User: The target is a mobilization protein from Muribaculaceae, possibly just one domain of it. What site does it offer this 68-residue minibinder?

Target: MIKYNFNAVIKAWLDAAPEDRNLAHGATILLQLDGNKIRHNNIMRNLGRNAGLIESELRRHYELRVNRPSEEDKEKIRKEAKDLLSEKFSHKSGNTAAAFKAGRRADHDTLPEEIQSLYRKNLELRHSMQQLHLQIRNLLKSRKDCAPQDLKDLCALLKKQDTEYRLNWKKYDDYGKE

Starting binder: MSEEKRKEINRLLWKLKYVFEYARENNAEWDNEERFNNSYSLGYDLLEQVRDGKITEKEFDEILLEMV

Here is the predicted structure of the unmutated complex.
Amino acid sequence: MIKYNFNAVIKAWLDAAPEDRNLAHGATILLQLDGNKIRHNNIMRNLGRNAGLIESELRRHYELRVNRPSEEDKEKIRKEAKDLLSEKFSHKSGNTAAAFKAGRRADHDTLPEEIQSLYRKNLELRHSMQQLHLQIRNLLKSRKDCAPQDLKDLCALLKKQDTEYRLNWKKYDDYGKE
Amino acid sequence: MSEEKRKEINRLLWKLKYVFEYARENNAEWDNEERFNNSYSLGYDLLEQVRDGKITEKEFDEILLEMV
Repeated sequence: MIKYNFNAVIKAWLDAAPEDRNLAHGATILLQLDGNKIRHNNIMRNLGRNAGLIESELRRHYELRVNRPSEEDKEKIRKEAKDLLSEKFSHKSGNTAAAFKAGRRADHDTLPEEIQSLYRKNLELRHSMQQLHLQIRNLLKSRKDCAPQDLKDLCALLKKQDTEYRLNWKKYDDYGKE
Repeated sequence: MSEEKRKEINRLLWKLKYVFEYARENNAEWDNEERFNNSYSLGYDLLEQVRDGKITEKEFDEILLEMV
């Protein structure tokens, strides 16, 4: 859902009369903005079966736009964000990940077994990461309280798997290419 | 929700925005748009936990660091 331009959806949704602010209108806007690349069932599933989710996301984006801090306050907040991340990004040894293409190579069956196994491992990692993302989402949307440490552990595991996934695809995609 | 609480939540919304912008500027791993948007969406959901009093801002910051 985030891969779409929610700002355009929020603008159109807020411009509609209150009685016209509904999930079908939101789905229509998303289809128009993506040039009909989105399958209708995927949009309706996200909008209709999670009505509270879509309204919450629209409200979240709206509050960001209408309650803008002063430029001075924005700079303070930006500095807080940079300070929060400063240690994480201050030491980037081996830091640049080159672009790679995910997916099965046409010559896959001729590759060494150790390279073919990277592909199979990444199919497993993709499934595991999808399940972790859903698990984190479900905890965040649950009415029950969740332990903050459980969220931290799941996010750390997802990040660890994502790092391995990206490294595996790079090795696989780069093999025999100079 | 009180006006004071609304202002605090809005500040955290802008902090979240800048955290992800800064992470993207300093980490080429975030060039994948779908991956970036999925993590950013989780960050918004995490902020709702702070709004609802389920986690503190310190806990929000700690979990957010594991996301980026």

Expert: The site is broad and mostly helical, mixing hydrophobic target residues such as Ile77, Phe89 and Leu140 with many lysines and arginines. All three binder helices touch it. The structures, and every verdict on stronger, weaker or unchanged binding, are computed rather than measured.

User: With the starting binder as the parent sequence, what does Glu66→Ile do?

Expert: It is predicted to bind about as well, so the parent sequence stays. In helix 3, isoleucine keeps glutamate's contacts with target Cys155 and Ala156 and adds Lys152, but packing lost elsewhere may cancel the gain.

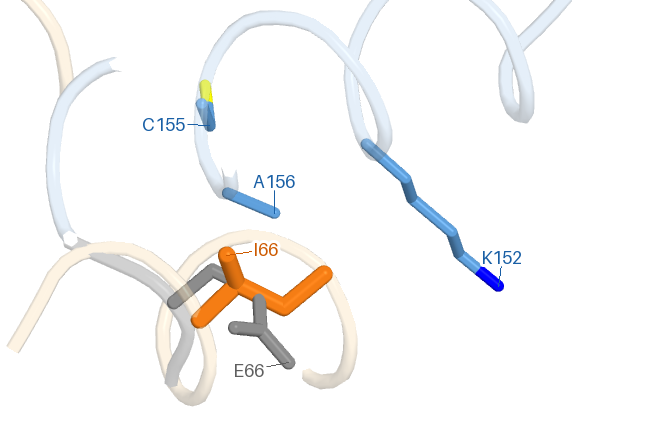
Glu66→Ile, with the old side chain gray, the new one orange, and target Lys152, Cys155 and Ala156 blue. Here and below, any dashes link polar atoms that lie close in one sampled model; the text counts only contacts that most of the models share.

User: What about Arg6→Phe + Ser41→Ala + Asp45→Asn?

Expert: This design comes out far behind in the prediction. Phenylalanine in helix 1 gains packing against target Leu14, Tyr62 and Asn67. Helix 2, however, gives up serine's hydrogen bond to target Arg137 and aspartate's salt bridges to target Arg137 and Lys141, and the binder shifts. Those polar losses are plausible causes, though none is isolated.

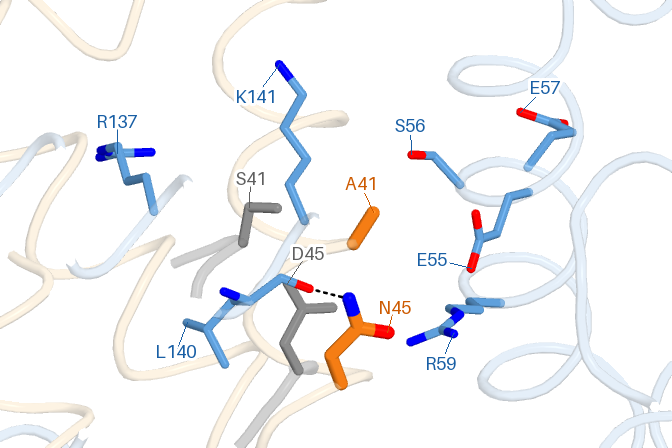
Asp45→Asn and Ser41→Ala, with target Arg137, Leu140 and Lys141.

User: And Tyr22→Ile?

Expert: Predicted binding is essentially unchanged, and the substitution is not kept. This helix 1 position still touches target Lys82 and Leu85 while trading Phe89 for Ala81, suggesting that a smaller hydrophobic side chain can serve here.

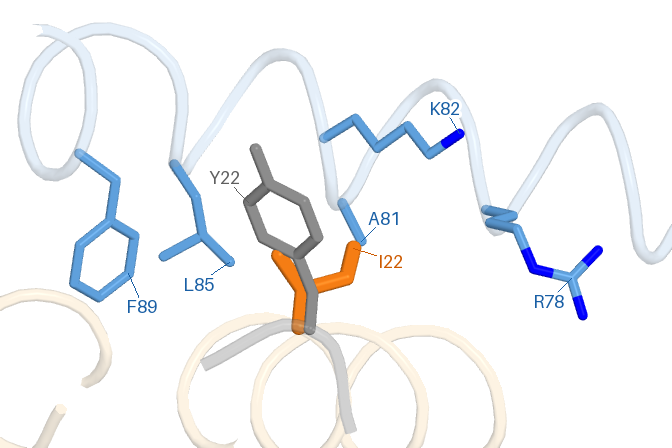
Tyr22→Ile, with target Ala81, Lys82, Leu85 and Phe89.

User: How does Glu59→Lys fare?

Expert: It is predicted to bind worse. The helix 3 glutamate rests against target Pro148. Lysine loses that contact and brings a positive charge near target Lys152, which probably repels it.

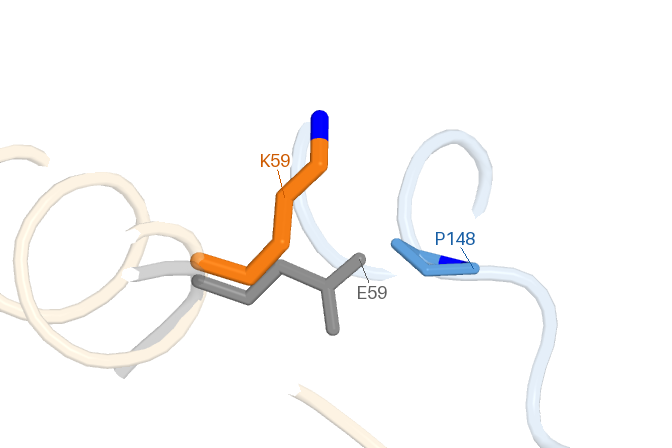
Glu59→Lys, with target Pro148.

User: What happens with Asn10→Pro + Ala23→Tyr + Ser41→Asn?

Expert: The prediction puts it behind the parent sequence. Proline loses asparagine's hydrogen bonds to the target backbone at Glu63 and Asn67, and may strain helix 1. Tyrosine touches target Phe89 as alanine does, while binder position 41 loses its bond to target Arg137. The blame cannot be divided among them.

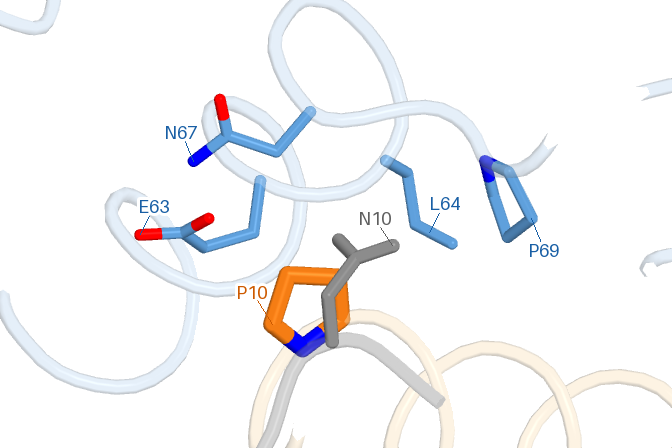
Asn10→Pro, with target Glu63 and Asn67.

User: And Ser41→Glu + Ile55→Tyr + Ile63→Val?

Expert: This design is predicted to bind better and becomes the parent sequence. In the loop before helix 3, tyrosine retains contact with target Pro148, reaches Leu151 and hydrogen-bonds to the Cys146 backbone. Binder position 41 switches its hydrogen bond from target Arg137 to Ser56, and valine keeps isoleucine's partners in helix 3. Tyrosine's reach and hydroxyl may help, but the gain belongs to the set.

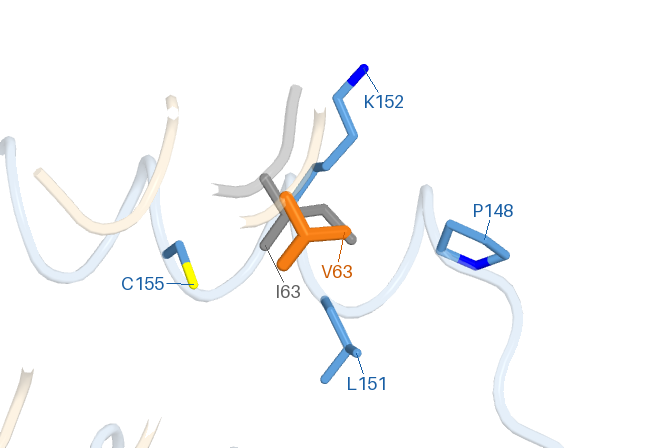
Ile63→Val, with target Pro148, Leu151 and Lys152.

User: What does Leu42→Tyr do?

Expert: It is predicted to bind far worse. The helix 2 leucine nestles against target His133, Ile136 and Arg137. Tyrosine adds hydrogen bonds to target His133 and swaps Arg137 for Leu140, while binder Glu29 loses its salt bridge to target Lys159. These contacts hardly explain so large a drop; the ring may be too bulky.

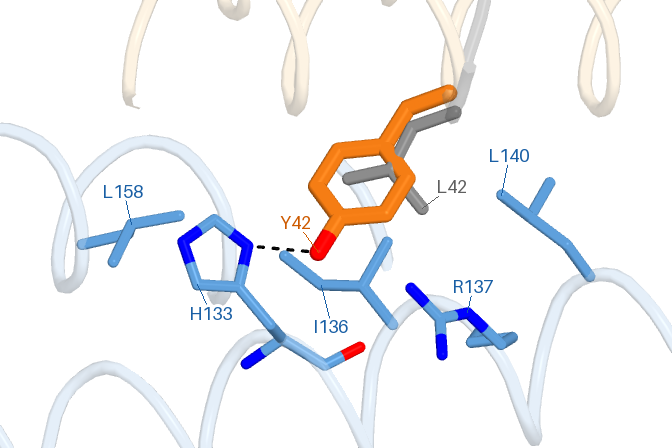
Leu42→Tyr, with target His133, Ile136, Arg137 and Leu140.

User: How about Tyr40→Phe + Asp45→Trp + Glu59→Gln?

Expert: It comes out behind in the prediction. Tryptophan replaces aspartate's salt bridges to target Arg59 and Lys141 with added packing against Cys146 and Leu151, and the binder moves. Phenylalanine only grazes the target, and glutamine still meets target Pro148. The extra hydrophobic contact may not repay the lost charge pairing.

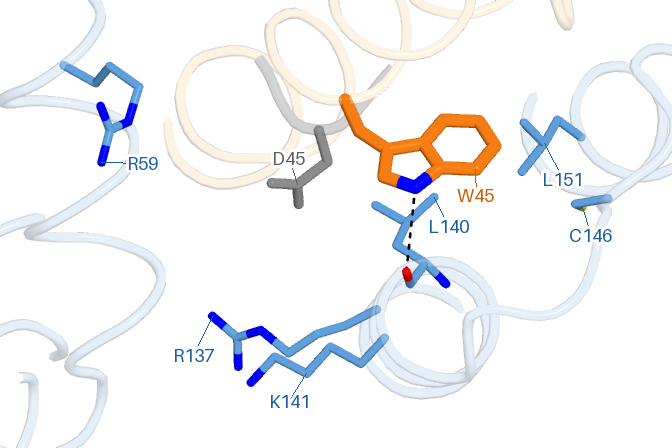
Asp45→Trp, with target Arg59, Lys141, Cys146 and Leu151.

User: And Asn27→His + Glu29→Tyr + Asp31→Gln?

Expert: This design is predicted to bind worse. In the loop after helix 1, histidine preserves contact with target Phe89, but the salt bridges from binder Glu29 to target Lys159 and binder Asp31 to target Arg166 disappear. That basic patch seems to prefer an acidic loop.

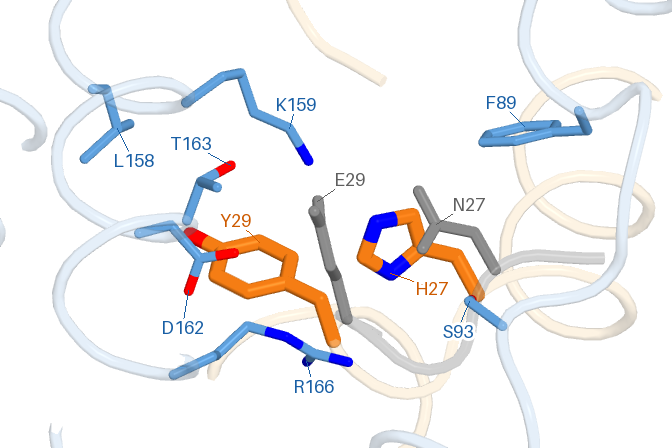
Glu29→Tyr and Asn27→His, with target Phe89, Lys159 and Arg166.

User: What comes of Arg51→Ile?

Expert: It comes out ahead in the prediction and joins the parent sequence. The helix 2 arginine lies near target Arg21, another positive charge, whereas isoleucine leans against target Arg59. Exchanging repulsion for packing is a likely benefit. Salt bridges also appear from binder Glu3 to target Lys11 and binder Arg6 to target Glu63.

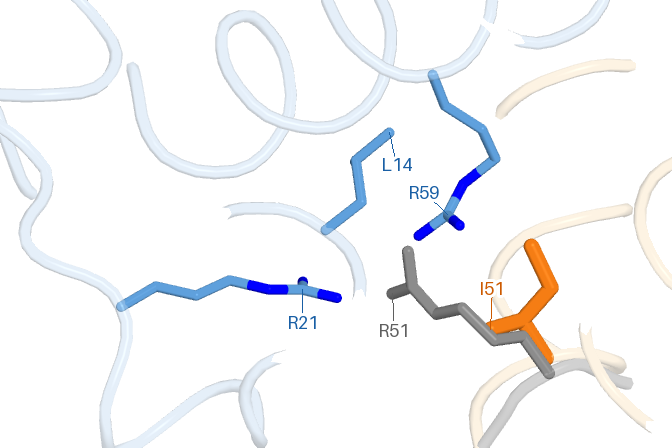
Arg51→Ile, with target Leu14, Arg21 and Arg59.

User: What about Arg6→Lys?

Expert: The design is predicted to bind worse. In helix 1, arginine lies against target Lys11 and pairs with Asp15 and Glu63; lysine makes no lasting contact. Charge alone appears insufficient, perhaps because arginine's broad, branched tip spans the acids more easily.

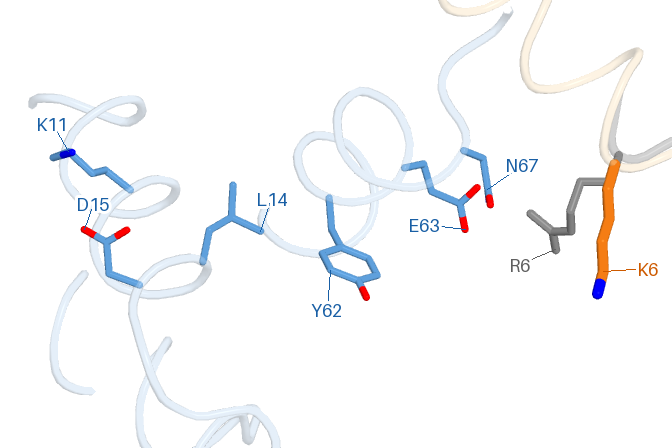
Arg6→Lys, with target Lys11, Asp15 and Glu63.

User: And Tyr18→Ala + Glu29→Gln + Ile51→Arg?

Expert: This combination falls behind in the prediction. Alanine in helix 1 keeps target Arg78 but loses Lys74 and Ile77. Glutamine exchanges the salt bridge to target Lys159 for a hydrogen bond to Asp162, and the restored arginine gives up contact with target Arg59. Any of these losses could contribute.

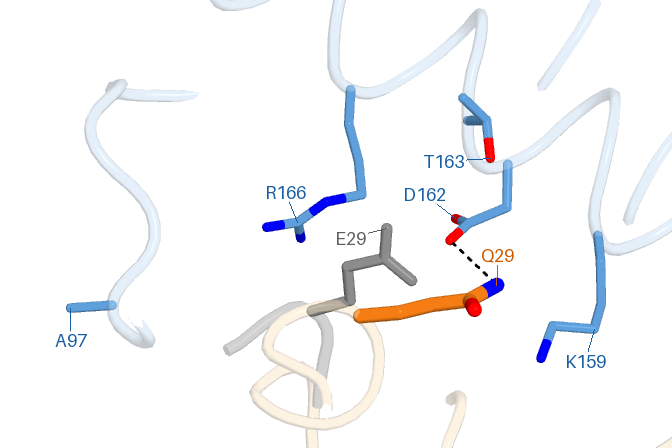
Glu29→Gln, with target Lys159, Asp162 and Arg166.

User: How does Tyr18→Ile fare?

Expert: It is predicted to bind far worse. Tyrosine lies along target Lys74, Ile77 and Arg78; isoleucine trades Lys74 for Ala81, and salt bridges from binder Glu3 and Arg6 are lost. Reduced size is probably not the whole reason, since the design containing alanine here suffers less. Isoleucine's branched shape may fit poorly.

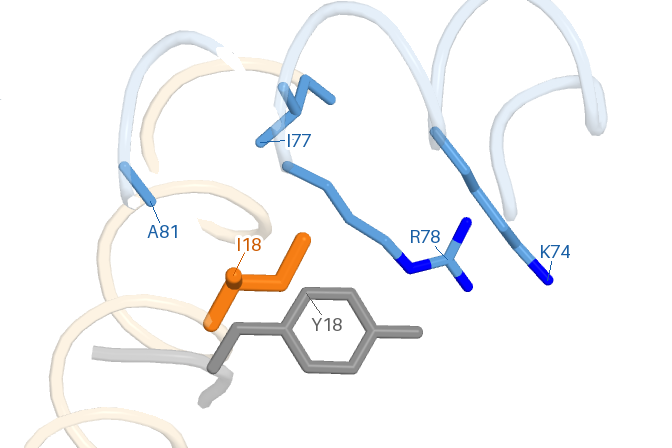
Tyr18→Ile, with target Lys74, Ile77, Arg78 and Ala81.

User: What happens with Tyr22→Ile + Ala23→Leu + Leu42→Tyr?

Expert: The prediction places it behind the parent sequence. Both new helix 1 side chains reach target Leu85, but binder Asn26 and Asn27 lose target Phe89. Binder Tyr42 again hydrogen-bonds to target His133. The drop is milder than with Leu42→Tyr alone, though the parent sequence differs, so compensation is uncertain.

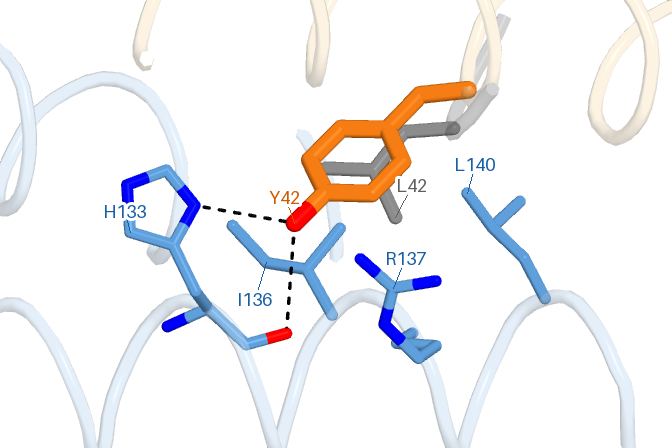
Leu42→Tyr, with target His133, Ile136, Arg137 and Leu140.

User: And Glu29→Ala + Ile51→Val + Tyr55→Asp?

Expert: It comes out far behind in the prediction. The binder cannot be placed reliably, so its new contacts are unknown. Removing the acid that pairs with target Lys159 and the ring that covers target Pro148 and Leu151 may loosen both binder loops at once.

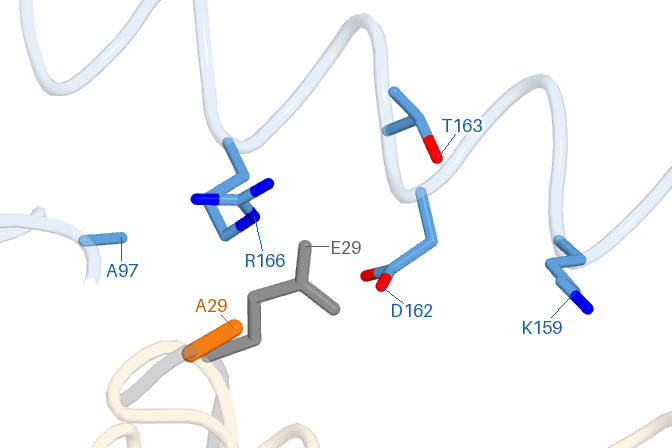
Glu29→Ala, with target Lys159, Asp162 and Arg166.

User: Which design is best overall?

Expert: The one carrying Ser41→Glu + Arg51→Ile + Ile55→Tyr + Ile63→Val. It is predicted to bind far better than the starting binder, with a confidently modelled interface.

Final binder: MSEEKRKEINRLLWKLKYVFEYARENNAEWDNEERFNNSYELGYDLLEQVIDGKYTEKEFDEVLLEMV

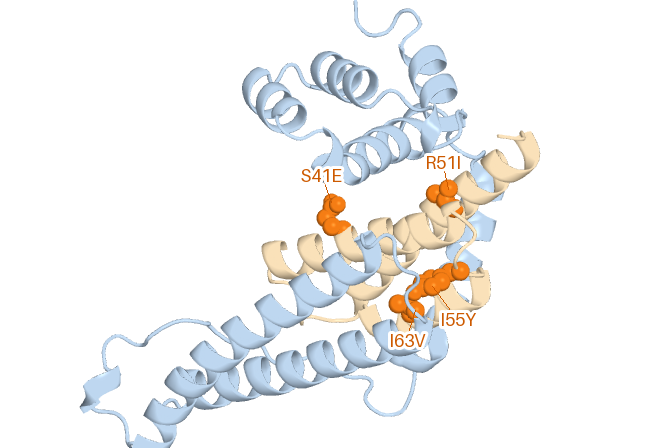
The final complex, with the target pale blue, the binder pale orange, and side chains that differ from the start as orange spheres.

User: What does this target want from a binder?

Expert: Along binder helix 1, the predictions favor arginine at position 6, facing target Asp15 and Glu63, and tyrosine at 18, across target Lys74, Ile77 and Arg78. Binder Asn10 bonds to the target backbone, and binder Trp14 packs extensively, though it is never varied. Position 22 tolerates isoleucine in the starting binder.

Elsewhere on the binder, they favor leucine at 42, isoleucine at 51 and acids at 29, 45 and 59, near target Lys159, Lys141 and Lys152 respectively. Binder Tyr55 and Val63, against target Pro148 and Leu151, are favored as a set with binder Glu41, which ends up paired with target Arg60. The evidence for positions 29 and 45 also comes only from combined substitutions.

The predictions argue against placing positive charges beside the target's basic residues, stripping paired acids, or using lysine at 6, isoleucine at 18 or tyrosine at 42. Extra contacts seem to help only when shape and charge also fit.